The target is a GIY-YIG domain-containing protein from Dikarya.

Target sequence: MYKTFLLCKNLFIRPFSTGINKESRIPKGIEKSYYDPINQRTQIRLDNKGKIGVYAWENKINNKIYVGSGDPLYTRISDYYQPWYLESKTGLYIVRSLNKHTMSNFNLHILEYSDS

Starting nanobody binder: QVQLVESGGGLVRPGGSLRLSCAASGSISSLLSMGWYRQAPGKQRELVARIHYDGHIDYADSVKGRFTISRDNAKNAVYLQMNSLKPEDTAVYYCNARTVRDLSPQYWGQGTQVTVSS

Predicted structure:
Amino acid sequence: MYKTFLLCKNLFIRPFSTGINKESRIPKGIEKSYYDPINQRTQIRLDNKGKIGVYAWENKINNKIYVGSGDPLYTRISDYYQPWYLESKTGLYIVRSLNKHTMSNFNLHILEYSDS
Amino acid sequence: QVQLVESGGGLVRPGGSLRLSCAASGSISSLLSMGWYRQAPGKQRELVARIHYDGHIDYADSVKGRFTISRDNAKNAVYLQMNSLKPEDTAVYYCNARTVRDLSPQYWGQGTQVTVSS
């Protein structure tokens, strides 16, 4: 079924509907995307609290993607917001990339949720 | 595999417009995003515009307000409407697609030249 949500961009609310439109559908291998993760930390936490799964950081500058996993998912993702983690874990390429390009130039995708 | 076919480049005067097209074929059901990058001589390739599976669009700051990306899902195509063109927009423009399936693969078109010159 189509993803439906009250998206109020104008007077026209996209209702709970099967109408054809030219927008994308959710592809295989994606659960959720966050296009401003630096400013969406609380939403990411609420959406993913208690979940286990696989995520990806997409670097908009160099078009590279990093894949990680978390059990729990948000505990793992929250590390990337911690100054101590970014300062100390520079052996990890994703950490060096976040330090170099800043999180505002990344998208975060949740690829898969696991039951345990 | 995804194959990308670009068209629409050319020579235009400053202030003019061009519309680039890119059609995708192959294993397109898992596309994360499609878009356009450009590379001027001696410069690094840079993002111009990208449209994601859910309709979110990223634009480079240098093109906001002048360029518009759109998608026709029935044709599996993306379009870049380029208005108010400036000499600094001169570059080879590459269509790009990324899938979620093997997360590593990106697919690139062959490039189309855009030249903005008197």

All structures and changes in binding described here are computed predictions, and none has been measured.

## Mutant 1: V100I

Does V100I, in the binder's CDR3, affect binding? It doesn't appear to: predicted binding is about the same as for the starting design.

V100 rests against target I30. The longer isoleucine keeps that contact and, in a shifted pose, also reaches target I65 and L111, but the added hydrophobic contact brings no clear benefit. The starting design remains the reference, the best design so far and the one on which each new mutant is built.

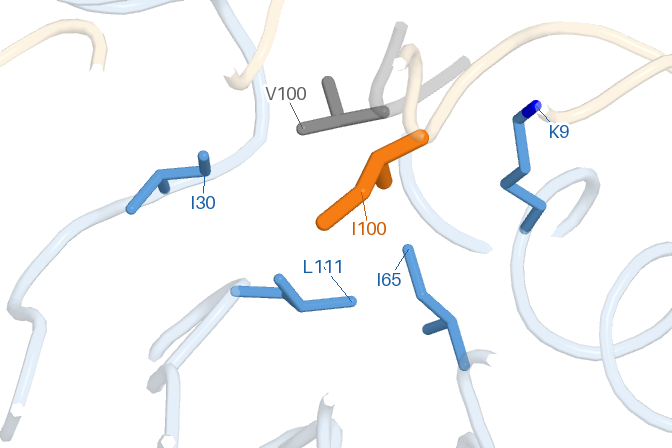
V100I beside target K9, I30, I65 and L111, with the old side chain gray, the new one orange and target residues blue. Dashes in these pictures mark polar contacts in a single prediction; only those that persist from model to model count as bonds in the text.

## Mutant 2: I57A

Relative to the reference, is the CDR2 mutant I57A a tighter or a looser binder? Tighter, the prediction says.

Neither isoleucine nor alanine makes a lasting contact with the target here, so direct contacts do not explain the gain. The pose shifts, and the smaller side chain may let CDR2 settle differently. I57A is carried forward into the reference.

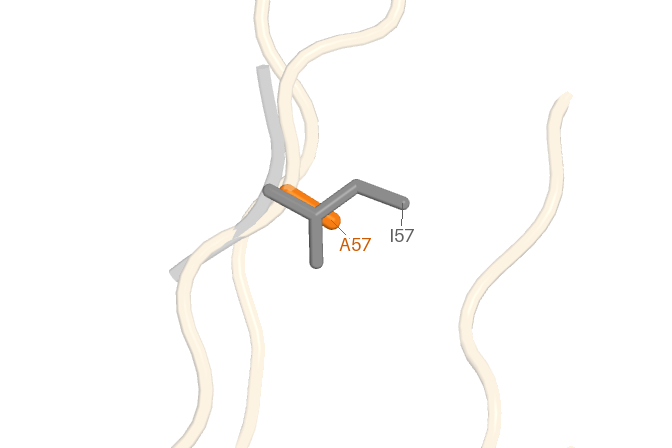
I57A, with no target residue near enough to be drawn.

## Mutant 3: Y53Q

Does Y53Q, in CDR2, sacrifice binding strength? Yes, predicted binding weakens.

Y53 lies against target I30 and S33 and hydrogen bonds to that serine. Glutamine holds no steady contact, and the pose shifts. Although it can form hydrogen bonds, it lacks the broad ring that probably seats tyrosine on this patch.

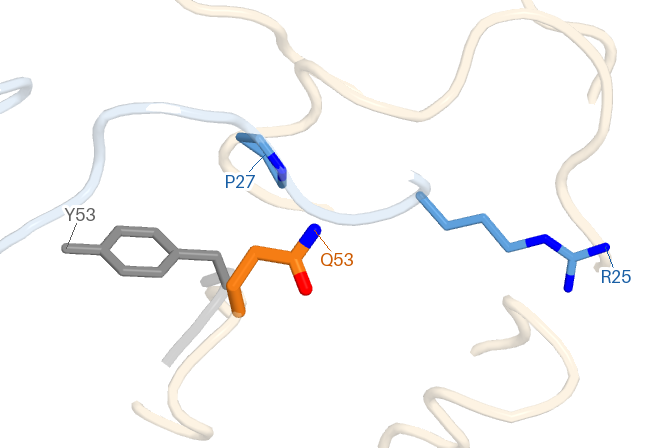
Y53Q with target R25 and P27.

## Mutant 4: D102N

What is the impact of the CDR3 mutation D102N on binding strength? Predicted strength falls sharply.

Neither residue contacts the target consistently. The pose shifts, and binder Q106 even gains a hydrogen bond to target N63, so the contacts leave the loss unexplained. Because asparagine is close to aspartate in shape but neutral, the charge may matter, perhaps for the conformation of the loop.

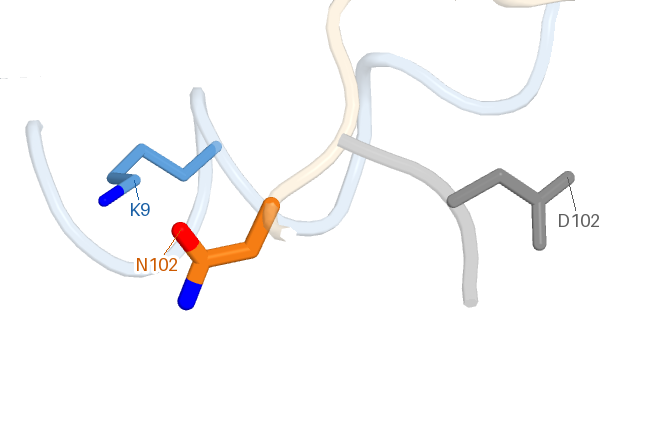
D102N with target K9.

## Mutant 5: Y53L

Would you expect Y53L, in CDR2, to help the binder engage the target? No, it is predicted to hinder engagement severely.

The mutant cannot be placed reliably on the target, so its contacts are unknown. Leucine is hydrophobic, but has neither the flat ring nor the hydroxyl of tyrosine. Hydrophobicity alone seems insufficient beside target I30 and S33.

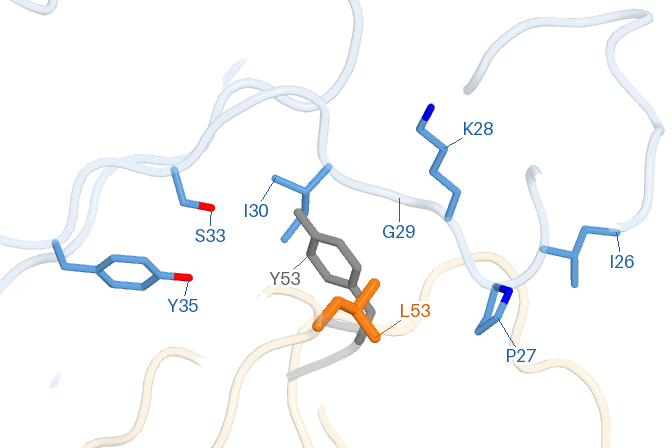
Y53L with target residues including P27, I30, S33 and Y35.

## Mutant 6: H56L

Will the target be bound less tightly after the CDR2 mutation H56L? Yes, far less tightly, according to the prediction.

In the reference, H56 sits against target Y35. With leucine, no dependable binding arrangement emerges. Histidine's flat, polar ring may suit that tyrosine in a way that a branched aliphatic side chain does not.

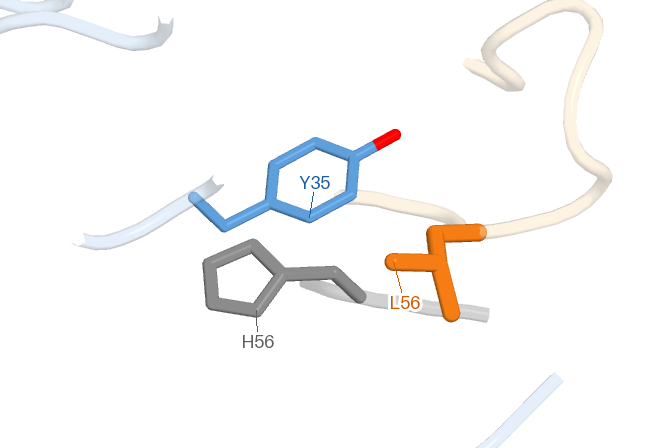
H56L with target Y35.

## Mutant 7: Y53R/H56F

Does the CDR2 pair Y53R/H56F affect binding? It seems to: predicted binding is much weaker.

Arginine puts a flexible, charged side chain where Y53 meets target I30 and S33. Phenylalanine keeps a ring at the position facing target Y35, but lacks histidine's nitrogens. The mutant's placement is uncertain, and the loss cannot be assigned to either mutation alone.

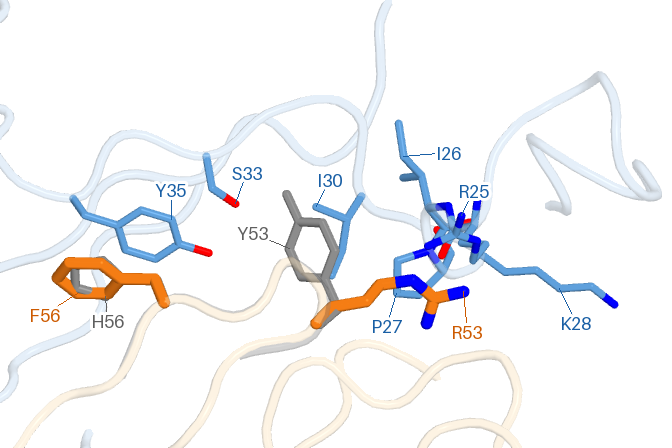
Y53R/H56F with target residues including P27, I30, S33 and Y35.

## Mutant 8: L32V/T99G

Is L32V/T99G, which alters CDR1 and CDR3, a tighter or a looser binder than the reference? It is computed to be far looser.

Binder L32 nestles against target I30 and H109, while T99 has no lasting target contact. Valine may be too short to fill leucine's place, and glycine may make CDR3 too flexible. With the mutations made together and no trustworthy pose, these possibilities cannot be separated.

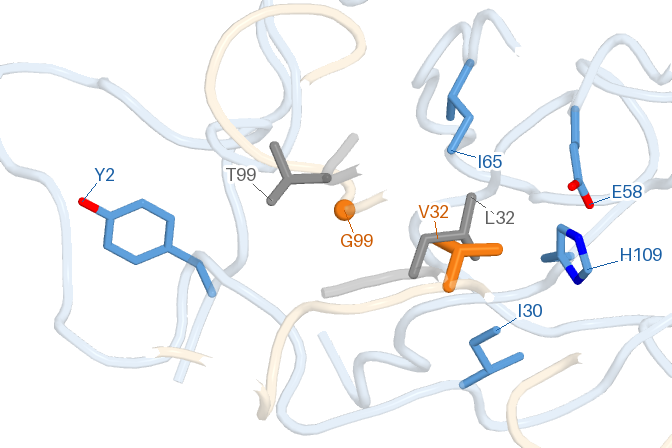
L32V/T99G with target Y2, I30, E58, I65 and H109.

## Mutant 9: D102W

Does D102W, in CDR3, cost binding strength? Yes, the predicted cost is large.

D102 has no steady target contact to lose, and the tryptophan mutant cannot be positioned with confidence, so contacts offer no explanation. A similar-sized amide and a bulky aromatic both fare badly here, which suggests that aspartate has an indirect role neither can fill.

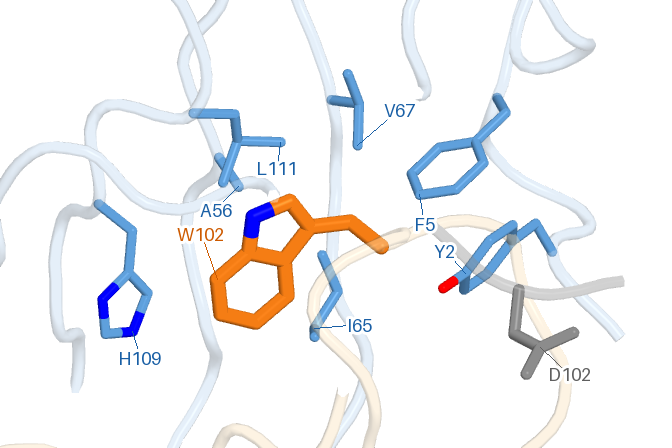
D102W with target residues including I65, V67, H109 and L111.

## Mutant 10: H56V

What does the CDR2 mutation H56V do to binding strength? Computed strength drops steeply.

The ring that meets target Y35 gives way to a short, branched side chain, and the model finds no reliable pose. As with leucine, the likely lesson is that an aliphatic group is a poor substitute for this histidine.

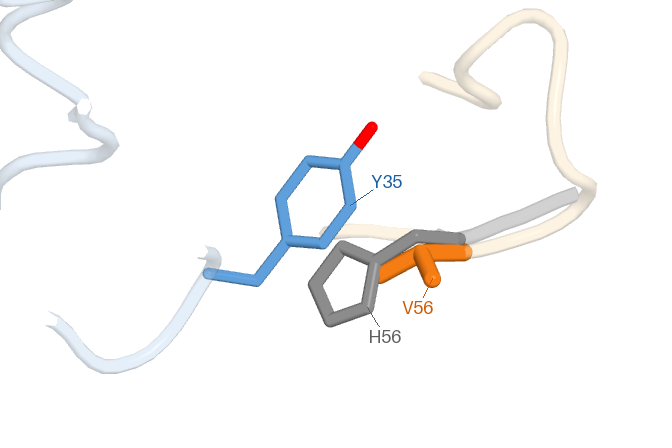
H56V with target Y35.

## Mutant 11: D54E

Should D54E, in CDR2, help the binder engage the target? No, it is expected to hinder engagement greatly.

D54 both touches target Y35 and hydrogen bonds to it. Glutamate stays in contact, but the hydrogen bond disappears and the pose shifts. The charge is unchanged, so the extra methylene probably puts the carboxylate in a less useful place.

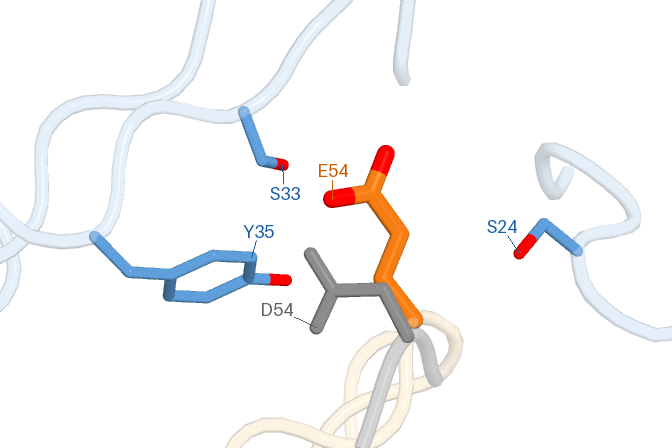
D54E with target S24, S33 and Y35.

## Mutant 12: H52Y

Will the target be held less tightly after H52Y, in CDR2? No, it is predicted to be held more tightly.

H52 lies against target Y35 and hydrogen bonds to target E58. Tyrosine keeps both interactions, and adds packing with target E58 and H109 and a hydrogen bond to target N107. As the pose shifts, binder Y53 gains a hydrogen bond to the backbone of target S33, while binder R98 loses contact with target I65.

The larger ring and its hydroxyl appear to fill this partly polar site better. H52Y joins I57A in the reference.

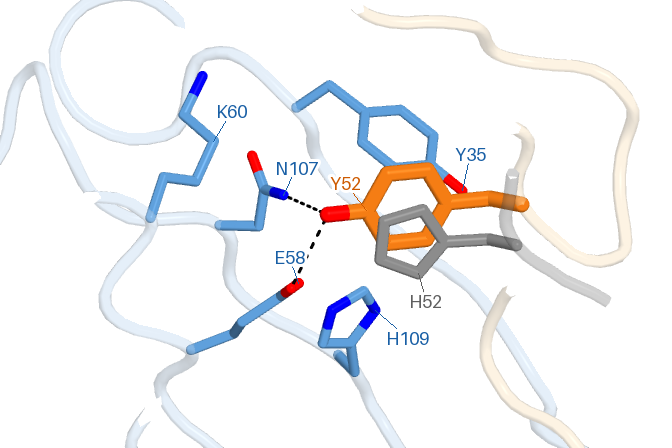
H52Y with target Y35, E58, K60, N107 and H109.

## Mutant 13: D54N

Does the CDR2 mutation D54N make a difference to binding? Apparently so: modelled binding weakens greatly.

Asparagine retains both the contact and the hydrogen bond with target Y35, and in the shifted pose binder Y53 also reaches target P27. These contacts do not account for the loss. Together with D54E, the result suggests that this position needs both the charge and the short reach of aspartate.

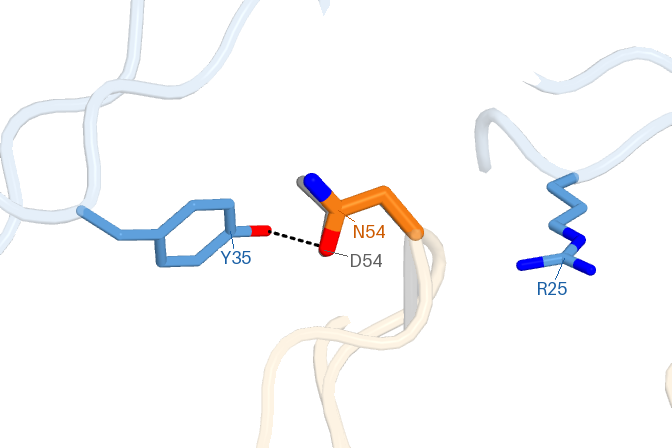
D54N with target R25 and Y35.

## Mutant 14: Y52Q

Compared with the reference, does the CDR2 mutant Y52Q bind more tightly or more loosely? Much more loosely, by prediction.

Glutamine still meets target Y35 and hydrogen bonds to target E58, but gives up the packing with target E58 and H109 and the bond to target N107. The pose shifts, and binder Y53 loses its bond to the backbone of target S33. New hydrogen bonds from binder R98 and Q106 to target N63 do not compensate, which supports the idea that tyrosine's ring and reach matter.

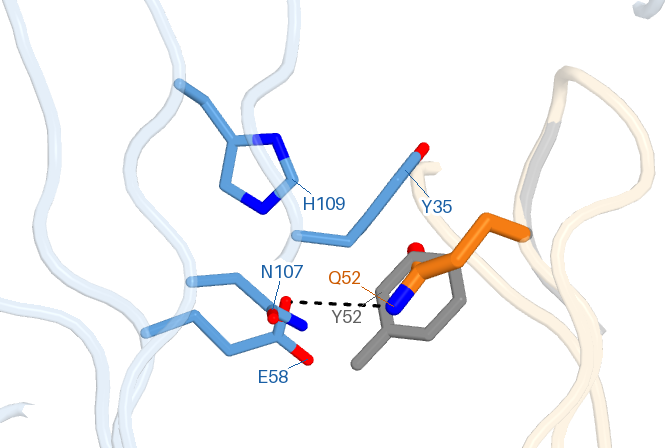
Y52Q with target Y35, E58, N107 and H109.

## Mutant 15: Y53E/D58E

Does Y53E/D58E, in CDR2, give up binding strength? Yes, modelled binding is weaker.

In a shifted pose, binder E53 trades tyrosine's contacts with target I30 and S33 for a hydrogen bond to the backbone of target I30. Binder D58 only grazes target K60, whereas the longer glutamate forms a salt bridge with it and a hydrogen bond to target N107. Losing Y53 plausibly outweighs these additions, given the other mutants at that position, but the effect of D58E alone is unknown.

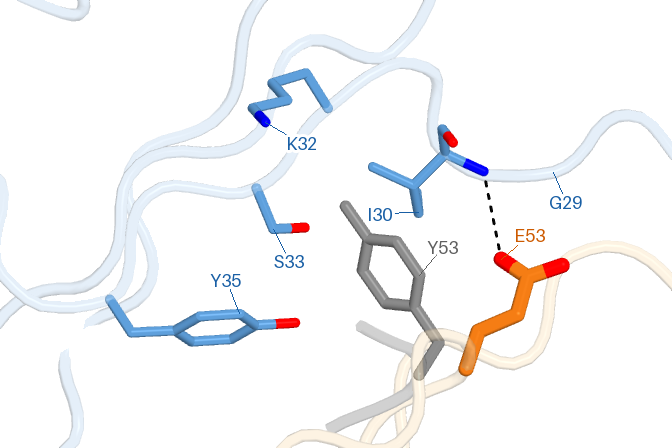
Y53E with target G29, I30, K32, S33 and Y35.

## Mutant 16: S33Y/P105E

How does S33Y/P105E, in the binder's CDR1 and CDR3, change binding strength? Predicted strength increases.

Neither original residue has a steady target contact. The new Y33 just brushes target E58, and E105 finds no lasting partner on the target. Elsewhere, as the pose shifts, binder R50 gains a salt bridge with target E58, and binder R98 and L103 settle against target I65. R98 gives up its own salt bridge with target E58 and its packing with target N63, and binder V100 leaves target L111.

The benefit may come from this rearrangement, though neither mutation can be credited alone. Both are carried forward.

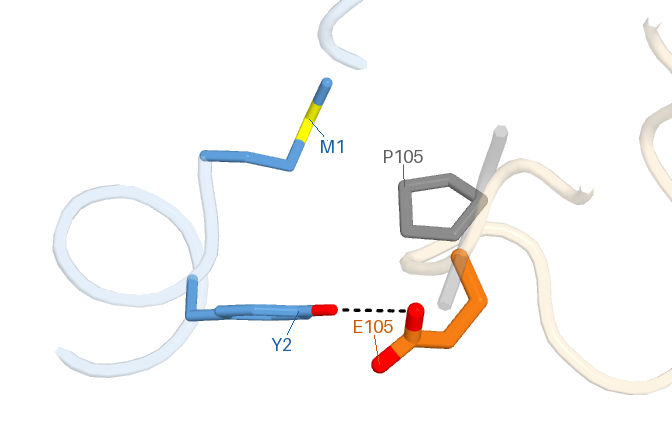
P105E with target M1 and Y2.

## Mutant 17: Y52R/R101M

Would you expect Y52R/R101M, in CDR2 and CDR3, to aid engagement? No, the prediction is that it hinders engagement badly.

Arginine replaces the tyrosine that fits among target Y35, E58, N107 and H109. Methionine removes the charge of R101, which only skims target R14, R25, I26 and P27. No reliable pose results. Y52Q makes the loss of tyrosine a plausible cause, but R101M may contribute too. The reference is unchanged.

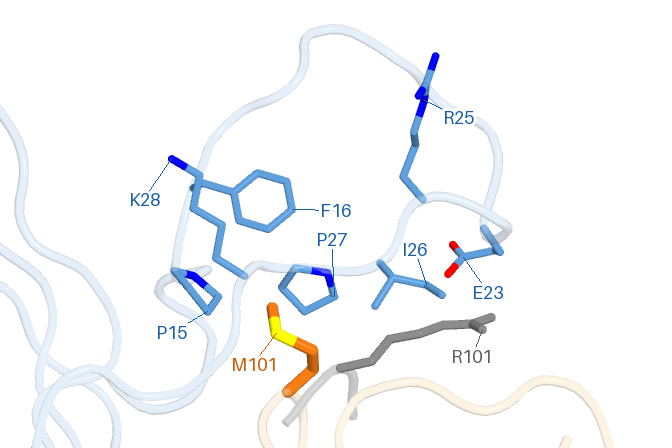
R101M with target residues including R25, I26, P27 and K28.

## What the target wants from a binder

The best design overall is S33Y/H52Y/I57A/P105E. It is predicted to bind far better than the starting design, and its interface is modelled with confidence.

Final sequence: QVQLVESGGGLVRPGGSLRLSCAASGSISSLLYMGWYRQAPGKQRELVARIYYDGHADYADSVKGRFTISRDNAKNAVYLQMNSLKPEDTAVYYCNARTVRDLSEQYWGQGTQVTVSS

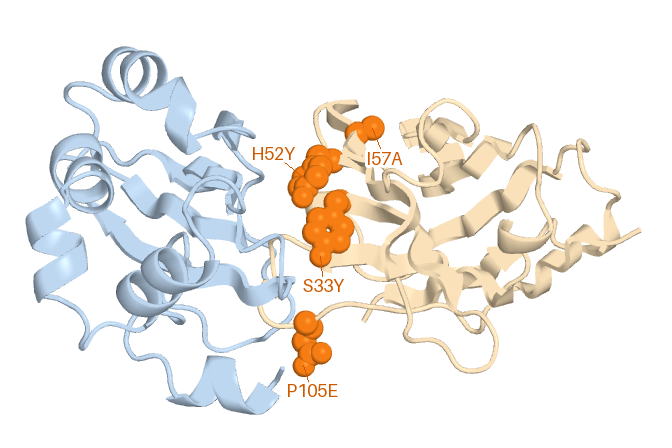
The final complex, with the target pale blue, the binder pale orange and the side chains of S33Y/H52Y/I57A/P105E as orange spheres.

The predictions favor an interface built around polar aromatic side chains in CDR2. Tyrosine suits binder position 52, where it spans target Y35, E58 and H109 and hydrogen bonds to target E58 and N107. It also suits position 53, against target I30 and S33. Around target Y35, the preferred binder residues are a short, charged aspartate at 54 and a histidine ring at 56.

The favored design also covers hydrophobic target residues, with binder L32 and V100 on I30, and binder R98 and L103 on I65. Binder Y37, R50 and R98 hydrogen bond to target N63, and R50 pairs with target E58. Most of these supporting contacts are not tested individually. At positions with little direct contact, the predictions favor binder A57, D102 and the combination of Y33 and E105.

They argue against replacing either CDR2 tyrosine with a nonaromatic residue, putting an aliphatic side chain at 56, or lengthening or neutralizing D54. They also caution against judging a mutation by contacts alone: V100I adds contacts with no clear predicted gain, while D102 has no steady ones and is still costly to replace.